User: The target is a phosphotransferase system HPr family protein from Spirochaetota.

Its sequence is: MVNRELTVCNRAGIHARPAANIVKLANKFKSELFLEKETMKINGKSIMGIITLGATYQSKINMICEGPDEQEMADAIQNLFKNRFEE

The starting nanobody is: ELQLVESGGGLVQAGGSLTVSCAASGRTSSITVMGWSRQAPGKERELVAGIILGRFIKYADSVKGRFTISRDNAKNTLYLQMNSLKPEDTAMYYCAASRIYHGDPLIVKNYDYWGQGTQVTVSG

Co-folded model of the target and the binder:
Amino acid sequence: MVNRELTVCNRAGIHARPAANIVKLANKFKSELFLEKETMKINGKSIMGIITLGATYQSKINMICEGPDEQEMADAIQNLFKNRFEE
Amino acid sequence: ELQLVESGGGLVQAGGSLTVSCAASGRTSSITVMGWSRQAPGKERELVAGIILGRFIKYADSVKGRFTISRDNAKNTLYLQMNSLKPEDTAMYYCAASRIYHGDPLIVKNYDYWGQGTQVTVSG
Repeated sequence: MVNRELTVCNRAGIHARPAANIVKLANKFKSELFLEKETMKINGKSIMGIITLGATYQSKINMICEGPDEQEMADAIQNLFKNRFEE
Repeated sequence: ELQLVESGGGLVQAGGSLTVSCAASGRTSSITVMGWSRQAPGKERELVAGIILGRFIKYADSVKGRFTISRDNAKNTLYLQMNSLKPEDTAMYYCAASRIYHGDPLIVKNYDYWGQGTQVTVSG
């Protein structure tokens, strides 16, 4: 299990487009992805789950990765957050 | 330990109304989604309504416009107001909850915690 704190670095927050990018990236890995903000934990491979977090600019989110490629997934998702969900 | 206890079931005439309640106790602060399901004799359990904290609500087509789900956060109580009841609404009604939102609150396998149920019987 990998648990890391992420920061929302894009000014618009996590809306539909960032959520789709997170899911697209997460689906390249076999591990489970969960995102947690305050007390709300969502399935990180679900666009609707991620949007429902309501994460805004500079929000802190806990990332939890569990599975055979959990470290690789964690590194990839963290880089996506650092790059403001840009490719 | 999260516990869910339903109440308010009973016998009602077709066209009538009934509200069922679900009291949540134990570690309730980590609940992300709650819902109401029902199971009629000889049928599979189905979700009829789900609520995600933050007031996003989804209903099954079979109950849309007749049923209303709501939650009282201060009392940790989930409600289902059922109006215009039909005999086909007769079922055991179960409260459900999960700590993880999986994107569709109308899927049985997305819920980890279940109550014991309350019987609703609608007579013609």

Where do they meet?

Advisor: All structures and binding effects here are computed, not measured. Numbering runs sequentially along each chain, without an antibody scheme.

The target's site spans strand residues Phe34 and Met40 to Asn43, helix residues Met48, Gly49, Thr52 and Leu53, and loop residues Thr39 and Ser46. The binder's CDR3 lies along the strand through Ile100, Tyr101 and His102, while Thr32 in CDR1 rests on target Met40.

User: Do glutamate in place of the binder's Ile100 and arginine in place of Gly103 improve recognition?

Advisor: No, predicted recognition worsens. Ile100 sits against target Phe34, Lys41, Ile42 and Asn43, while Gly103 grazes target Ser46, Met48 and Gly49. The variant cannot be placed reliably. Charge at 100 or bulk at 103 could be responsible, and the start remains the working design.

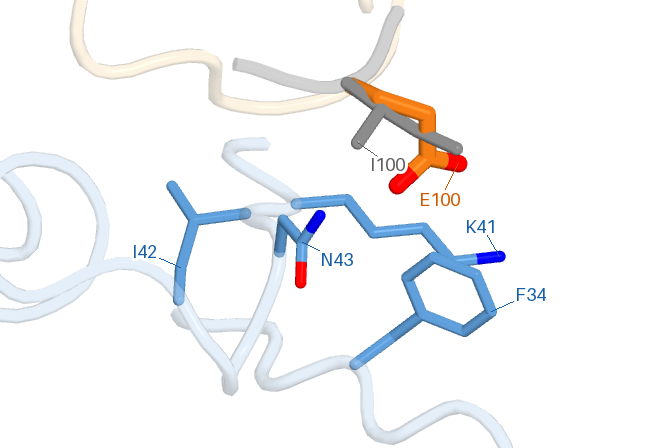
Glutamate (orange) in place of Ile100 (gray), overlaid on the earlier pose, with target Phe34 and Lys41 to Asn43 in blue. The close-ups each come from a single predicted structure, whose polar contacts are dashed; a bond that most other predictions lack is treated as absent in the text.

User: With aspartate in place of Ile100 and glutamate in place of Tyr101, which way does binding move?

Advisor: Downward, in the prediction. Tyr101 makes backbone-to-backbone hydrogen bonds with target Lys41 and Asn43 and covers Ile42, Gly49 and Thr52. Two acids probably suit this partly nonpolar surface poorly, though the variant's position is uncertain.

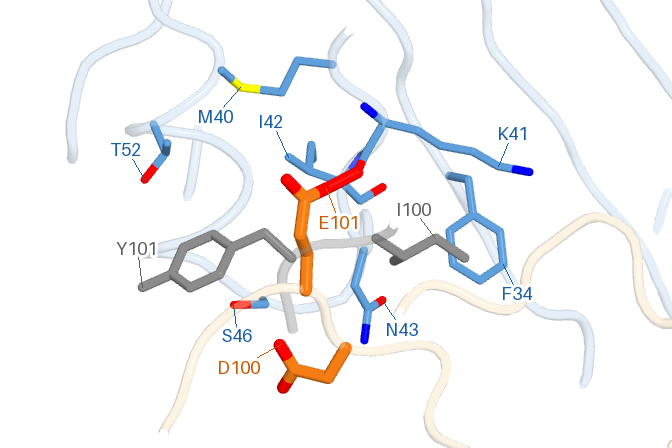
Aspartate in place of Ile100 and glutamate in place of Tyr101, near target Phe34, Ile42 and Thr52.

User: Is valine in place of Ile100 going to make binding worse?

Advisor: No, it is predicted to be better, and Val100 joins the working design. Valine meets the same four target residues, so the contacts leave the gain unexplained. A smaller side chain that stays branched and nonpolar may fit more easily.

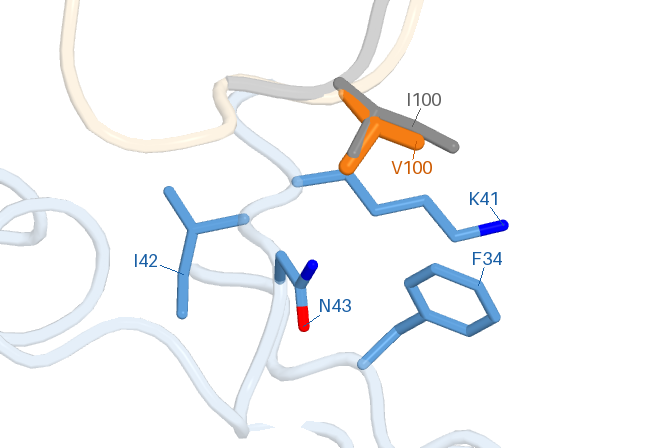
Valine in place of Ile100, beside target Phe34, Lys41, Ile42 and Asn43.

User: Does histidine in place of Arg55, in CDR2, make the binder less effective?

Advisor: No, it is modelled as about equally effective, so Arg55 stays. Arginine leans on target Met40 and Thr52 and hydrogen-bonds to the backbone of Thr52 and Leu53, but lies near the target's positive Lys37. Histidine keeps only the Met40 contact; reduced repulsion may offset the lost bonds.

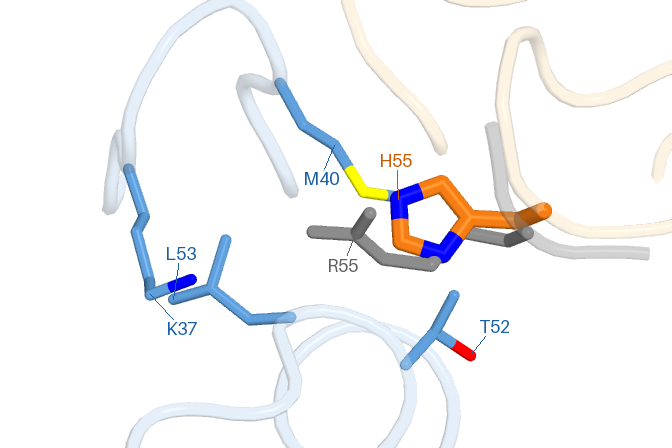
Histidine in place of Arg55, with target Lys37, Met40, Thr52 and Leu53.

User: Would threonine in place of Ser29 and phenylalanine in place of Tyr101 be worth keeping?

Advisor: Yes, computed binding improves, and both enter the working design. Position 29 in CDR1 has no lasting target contact before or after. Phe101 retains tyrosine's backbone bonds and its packing against target Met40, Ile42, Gly49 and Thr52. Losing the hydroxyl may suit that largely nonpolar patch, but this step cannot separate the edits.

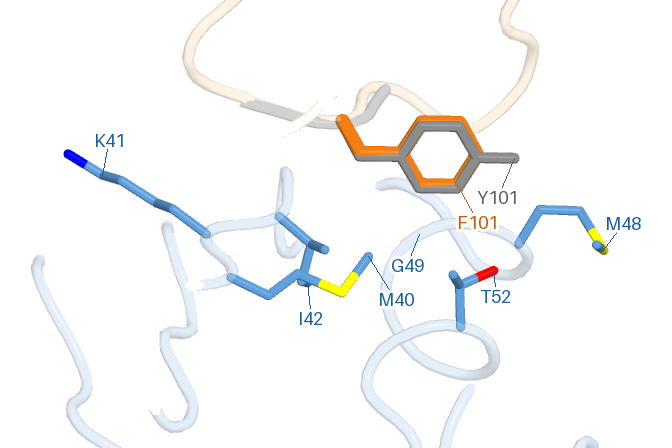
Phenylalanine in place of Tyr101, among target Met40, Ile42, Gly49 and Thr52.

User: Does tyrosine in place of Arg55 weaken or strengthen the association?

Advisor: It weakens the predicted association. Tyrosine still meets target Met40 and Thr52 but loses the bonds to the target's backbone. Histidine loses those without a clear penalty, so the larger ring may carry its own cost.

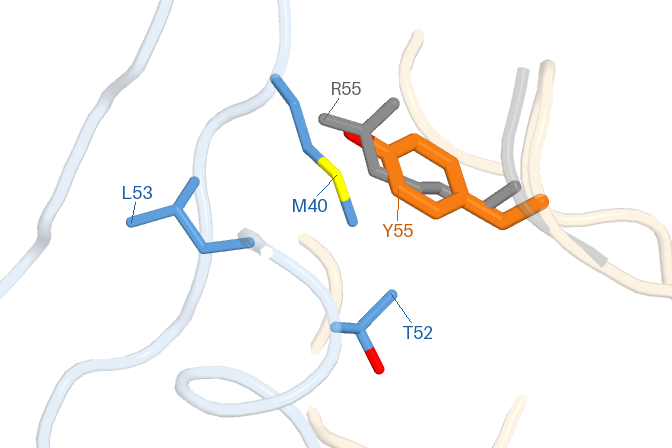
Tyrosine in place of Arg55, near target Met40, Thr52 and Leu53.

User: Does asparagine in place of His102 improve recognition?

Advisor: No, modelled recognition worsens. His102 rests against and hydrogen-bonds to target Asn43, and also makes a backbone hydrogen bond with target Ser46. Asparagine retains only the Asn43 bond, which may leave this end of the interface less well seated.

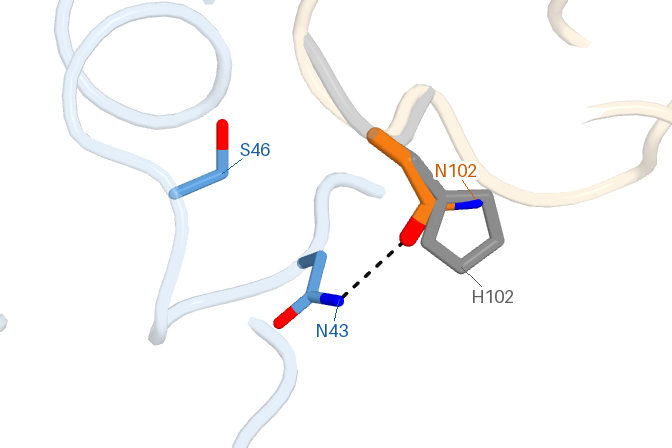
Asparagine in place of His102, with target Asn43 and Ser46.

User: With glutamine in place of His102, which way does binding move?

Advisor: There is no clear predicted change, and His102 stays. Glutamine keeps the same bond to target Asn43 as asparagine, so the lost contacts alone cannot explain the previous step. Its extra length may allow better geometry.

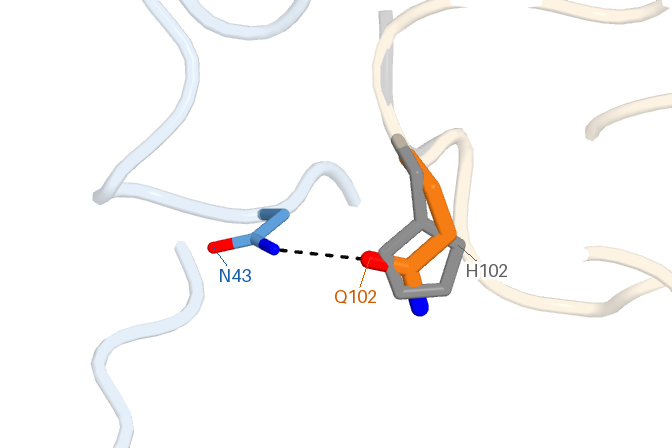
Glutamine in place of His102, beside target Asn43.

User: Are glutamate in place of Arg99 and aspartate in place of Val100 going to make binding worse?

Advisor: Yes, far worse in the prediction, with no dependable bound arrangement. Arg99 in CDR3 only brushes target Lys41, whereas Val100 nestles against the strands at target Phe34 and Ile42. Burying an acid there is plausibly costly, though the edit at 99 may contribute.

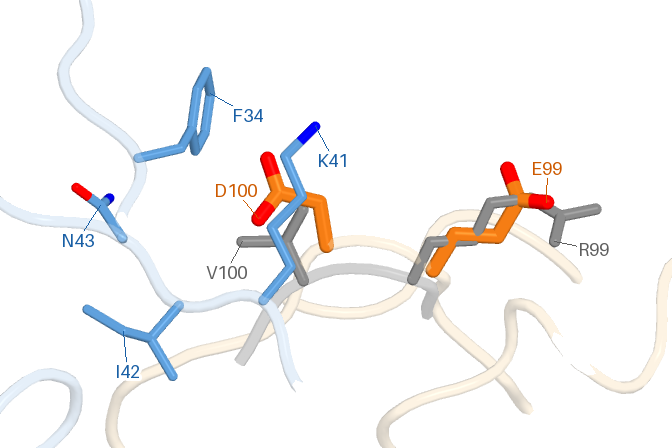
Glutamate in place of Arg99 and aspartate in place of Val100, overlaid on the earlier pose by target Phe34 and Lys41 to Asn43.

User: Do lysine in place of Arg55 and serine in place of Arg99 make the binder less effective?

Advisor: No, it is expected to be about as effective, and neither edit is kept. Lysine preserves the packing on target Met40 and Thr52 and the bond to Thr52's backbone, losing the one to Leu53. Serine, like arginine, just skims target Lys41.

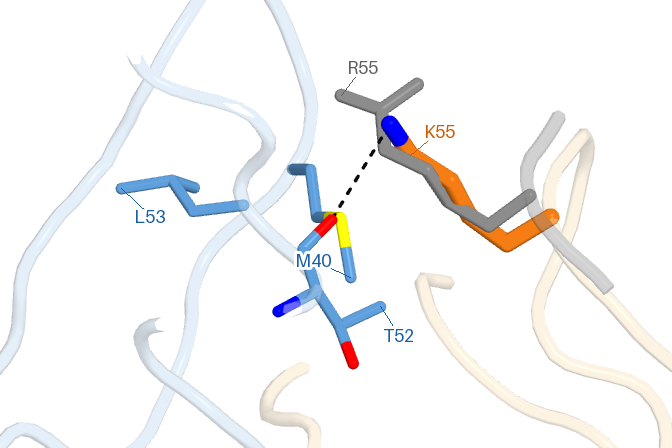
Lysine in place of Arg55, with target Met40, Thr52 and Leu53.

User: Would phenylalanine in place of Thr32 be worth keeping?

Advisor: No, predicted binding declines sharply. Threonine sits against target Met40, and the variant has no trustworthy placement. The ring is probably too large for the space.

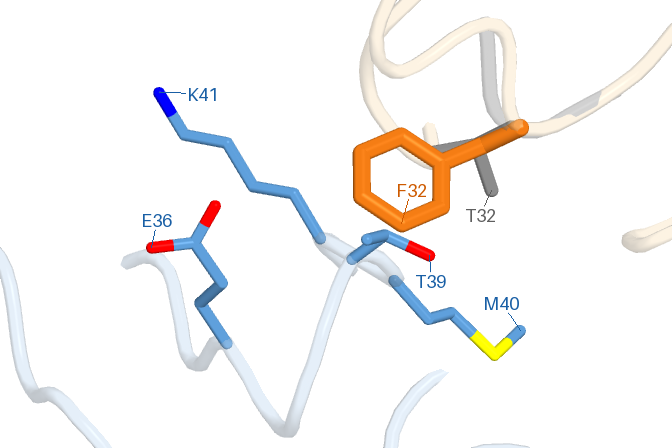
Phenylalanine in place of Thr32, overlaid on the earlier pose near target Glu36, Thr39, Met40 and Lys41.

User: Does phenylalanine in place of the binder's Ile52, in CDR2, weaken or strengthen the association?

Advisor: It weakens the modelled association. Isoleucine lightly touches target Met40 and Thr52; phenylalanine presses on both, and binder Leu53 also gains contact with Met40. However, binder Thr32 loses Met40, and Arg55 loses its packing on target Thr52 and its bond to target Leu53. The ring seems to gain contact by displacing its neighbours.

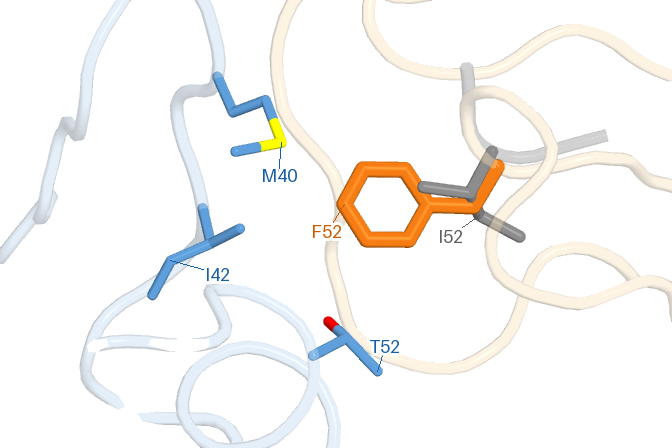
Phenylalanine in place of Ile52, beside target Met40, Ile42 and Thr52.

User: Does valine in place of Ile52 improve recognition?

Advisor: Yes, predicted recognition improves, and the working design takes Val52. Its contact with target Met40 and Thr52 remains slight, but binder Arg55 no longer lies close to target Lys37. The smaller residue may let the loop settle with less repulsion.

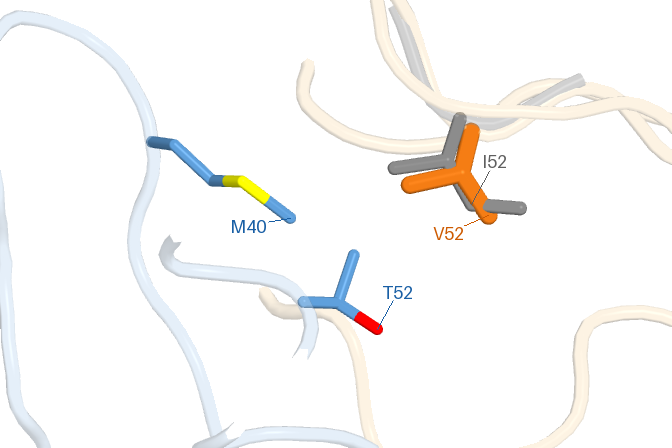
Valine in place of Ile52, near target Met40 and Thr52.

User: With glutamine in place of Arg55 and tyrosine in place of Phe101, which way does binding move?

Advisor: Steeply downward, as computed. Glutamine stays against target Met40 and Thr52 but drops both bonds to the target's backbone, while tyrosine keeps phenylalanine's contacts. The missing bonds, the added hydroxyl or both could matter.

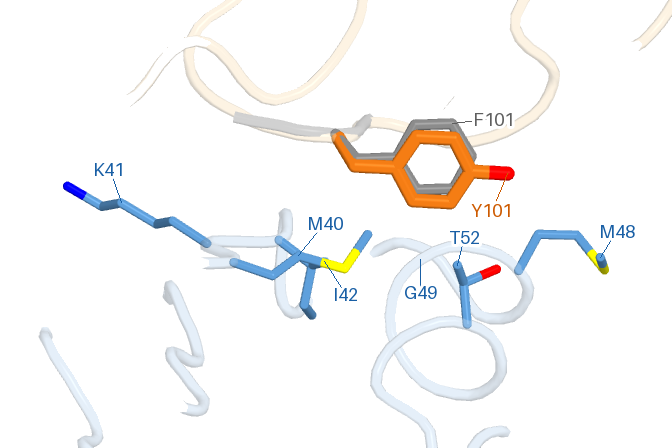
Tyrosine in place of Phe101, among target Met40, Ile42, Gly49 and Thr52.

User: With Val52 now present, is tyrosine in place of Arg55 going to make binding worse?

Advisor: Yes, it is again predicted to be worse. The ring contacts target Met40 and Thr52 without arginine's hydrogen bonds, and the smaller residue at 52 does not appear to compensate.

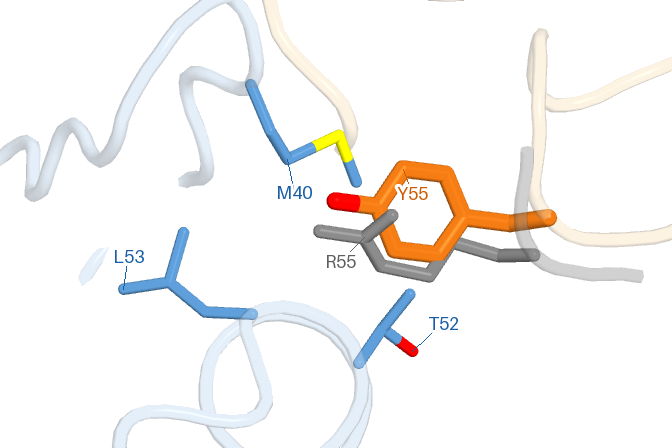
Tyrosine in place of Arg55, beside target Met40, Thr52 and Leu53.

User: Do valine in place of Thr29 and tyrosine in place of Phe101 make the binder less effective?

Advisor: Yes, far less effective in the prediction. In the working design, Thr29 grazes target Thr39 and Phe101 spans the target's strand and helix; the variant's contacts are too uncertain to describe. Both steps restoring Tyr101 fare badly, which casts suspicion on the hydroxyl, but each includes another edit.

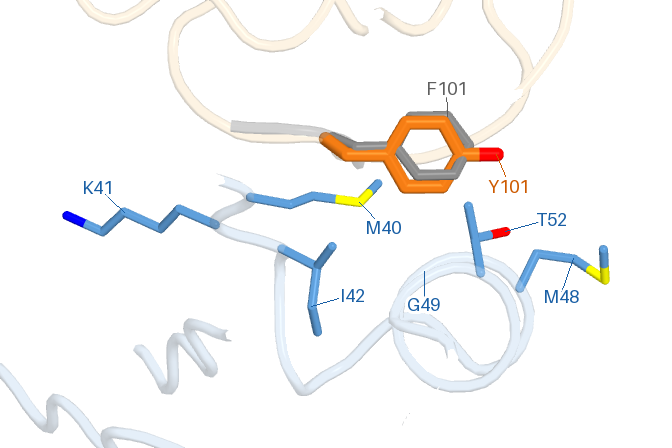
Tyrosine in place of Phe101, with target Met40, Ile42, Gly49 and Thr52.

User: Would methionine in place of Gly103 be worth keeping?

Advisor: No, computed binding falls greatly, and no reliable complex emerges. Glycine lies just against target Ser46, Met48 and Gly49. There may be no room for a long side chain, or CDR3 may need glycine's backbone flexibility.

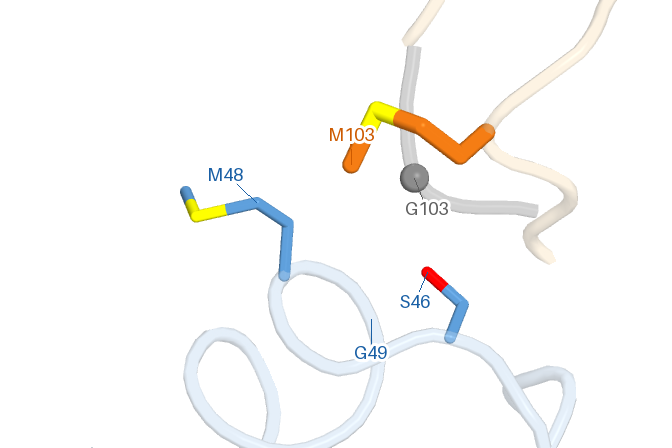
Methionine in place of Gly103, near target Ser46, Met48 and Gly49.

User: Does glutamate in place of Phe56, in CDR2, weaken or strengthen the association?

Advisor: It greatly weakens the predicted association and leaves the binder's position unresolved. Phe56 only brushes target Thr52, too little to explain the loss. The ring may instead support the shape of CDR2.

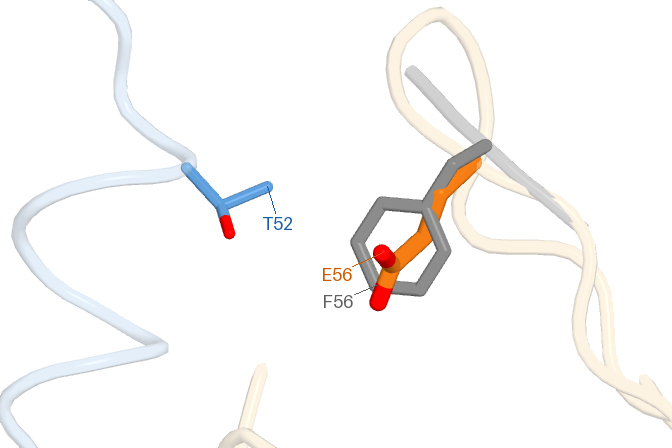
Glutamate in place of Phe56, overlaid on the earlier pose beside target Thr52.

User: Which design comes out best overall?

Advisor: The one carrying Thr29, Val52, Val100 and Phe101. It is predicted to bind far better than the start, with moderate confidence in its modelled interface.

Its sequence is: ELQLVESGGGLVQAGGSLTVSCAASGRTTSITVMGWSRQAPGKERELVAGIVLGRFIKYADSVKGRFTISRDNAKNTLYLQMNSLKPEDTAMYYCAASRVFHGDPLIVKNYDYWGQGTQVTVSG

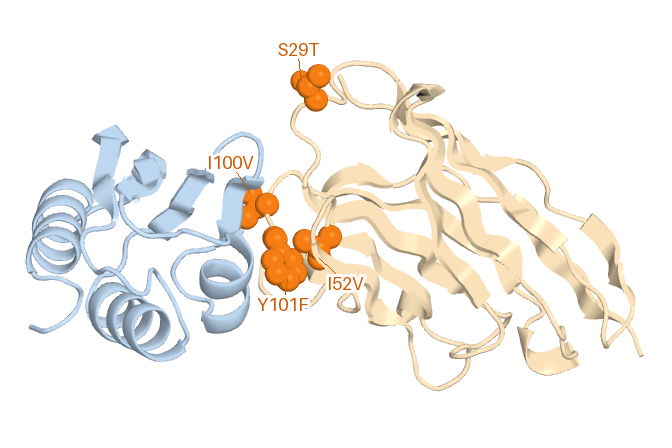
The final complex, with the target pale blue, the binder pale orange and side chains that differ from the start as orange spheres.

User: What does this target want from a binder?

Advisor: The predictions favor a CDR3 that pairs its backbone with target Lys41 and Asn43 and covers the adjacent nonpolar surface. That means compact valine at binder position 100 and an aromatic ring at 101, probably phenylalanine, although that edit never appears alone. At 102, histidine or glutamine serves target Asn43 better than asparagine.

Around target Met40 and Thr52, they favor modest side chains, with threonine at binder position 32 and valine at 52. Arginine at 55 reaches the target's helix backbone; histidine, or lysine alongside Ser99, does about as well where tried.

They disfavor phenylalanine at 32 or 52, tyrosine at 55, glutamate at 56 and long side chains at 103. Every variant adding acids within 99 to 101 also fares worse, always as paired edits. Light contact does not make a position free to change, so the predictions support keeping the binder's Phe56 and Gly103.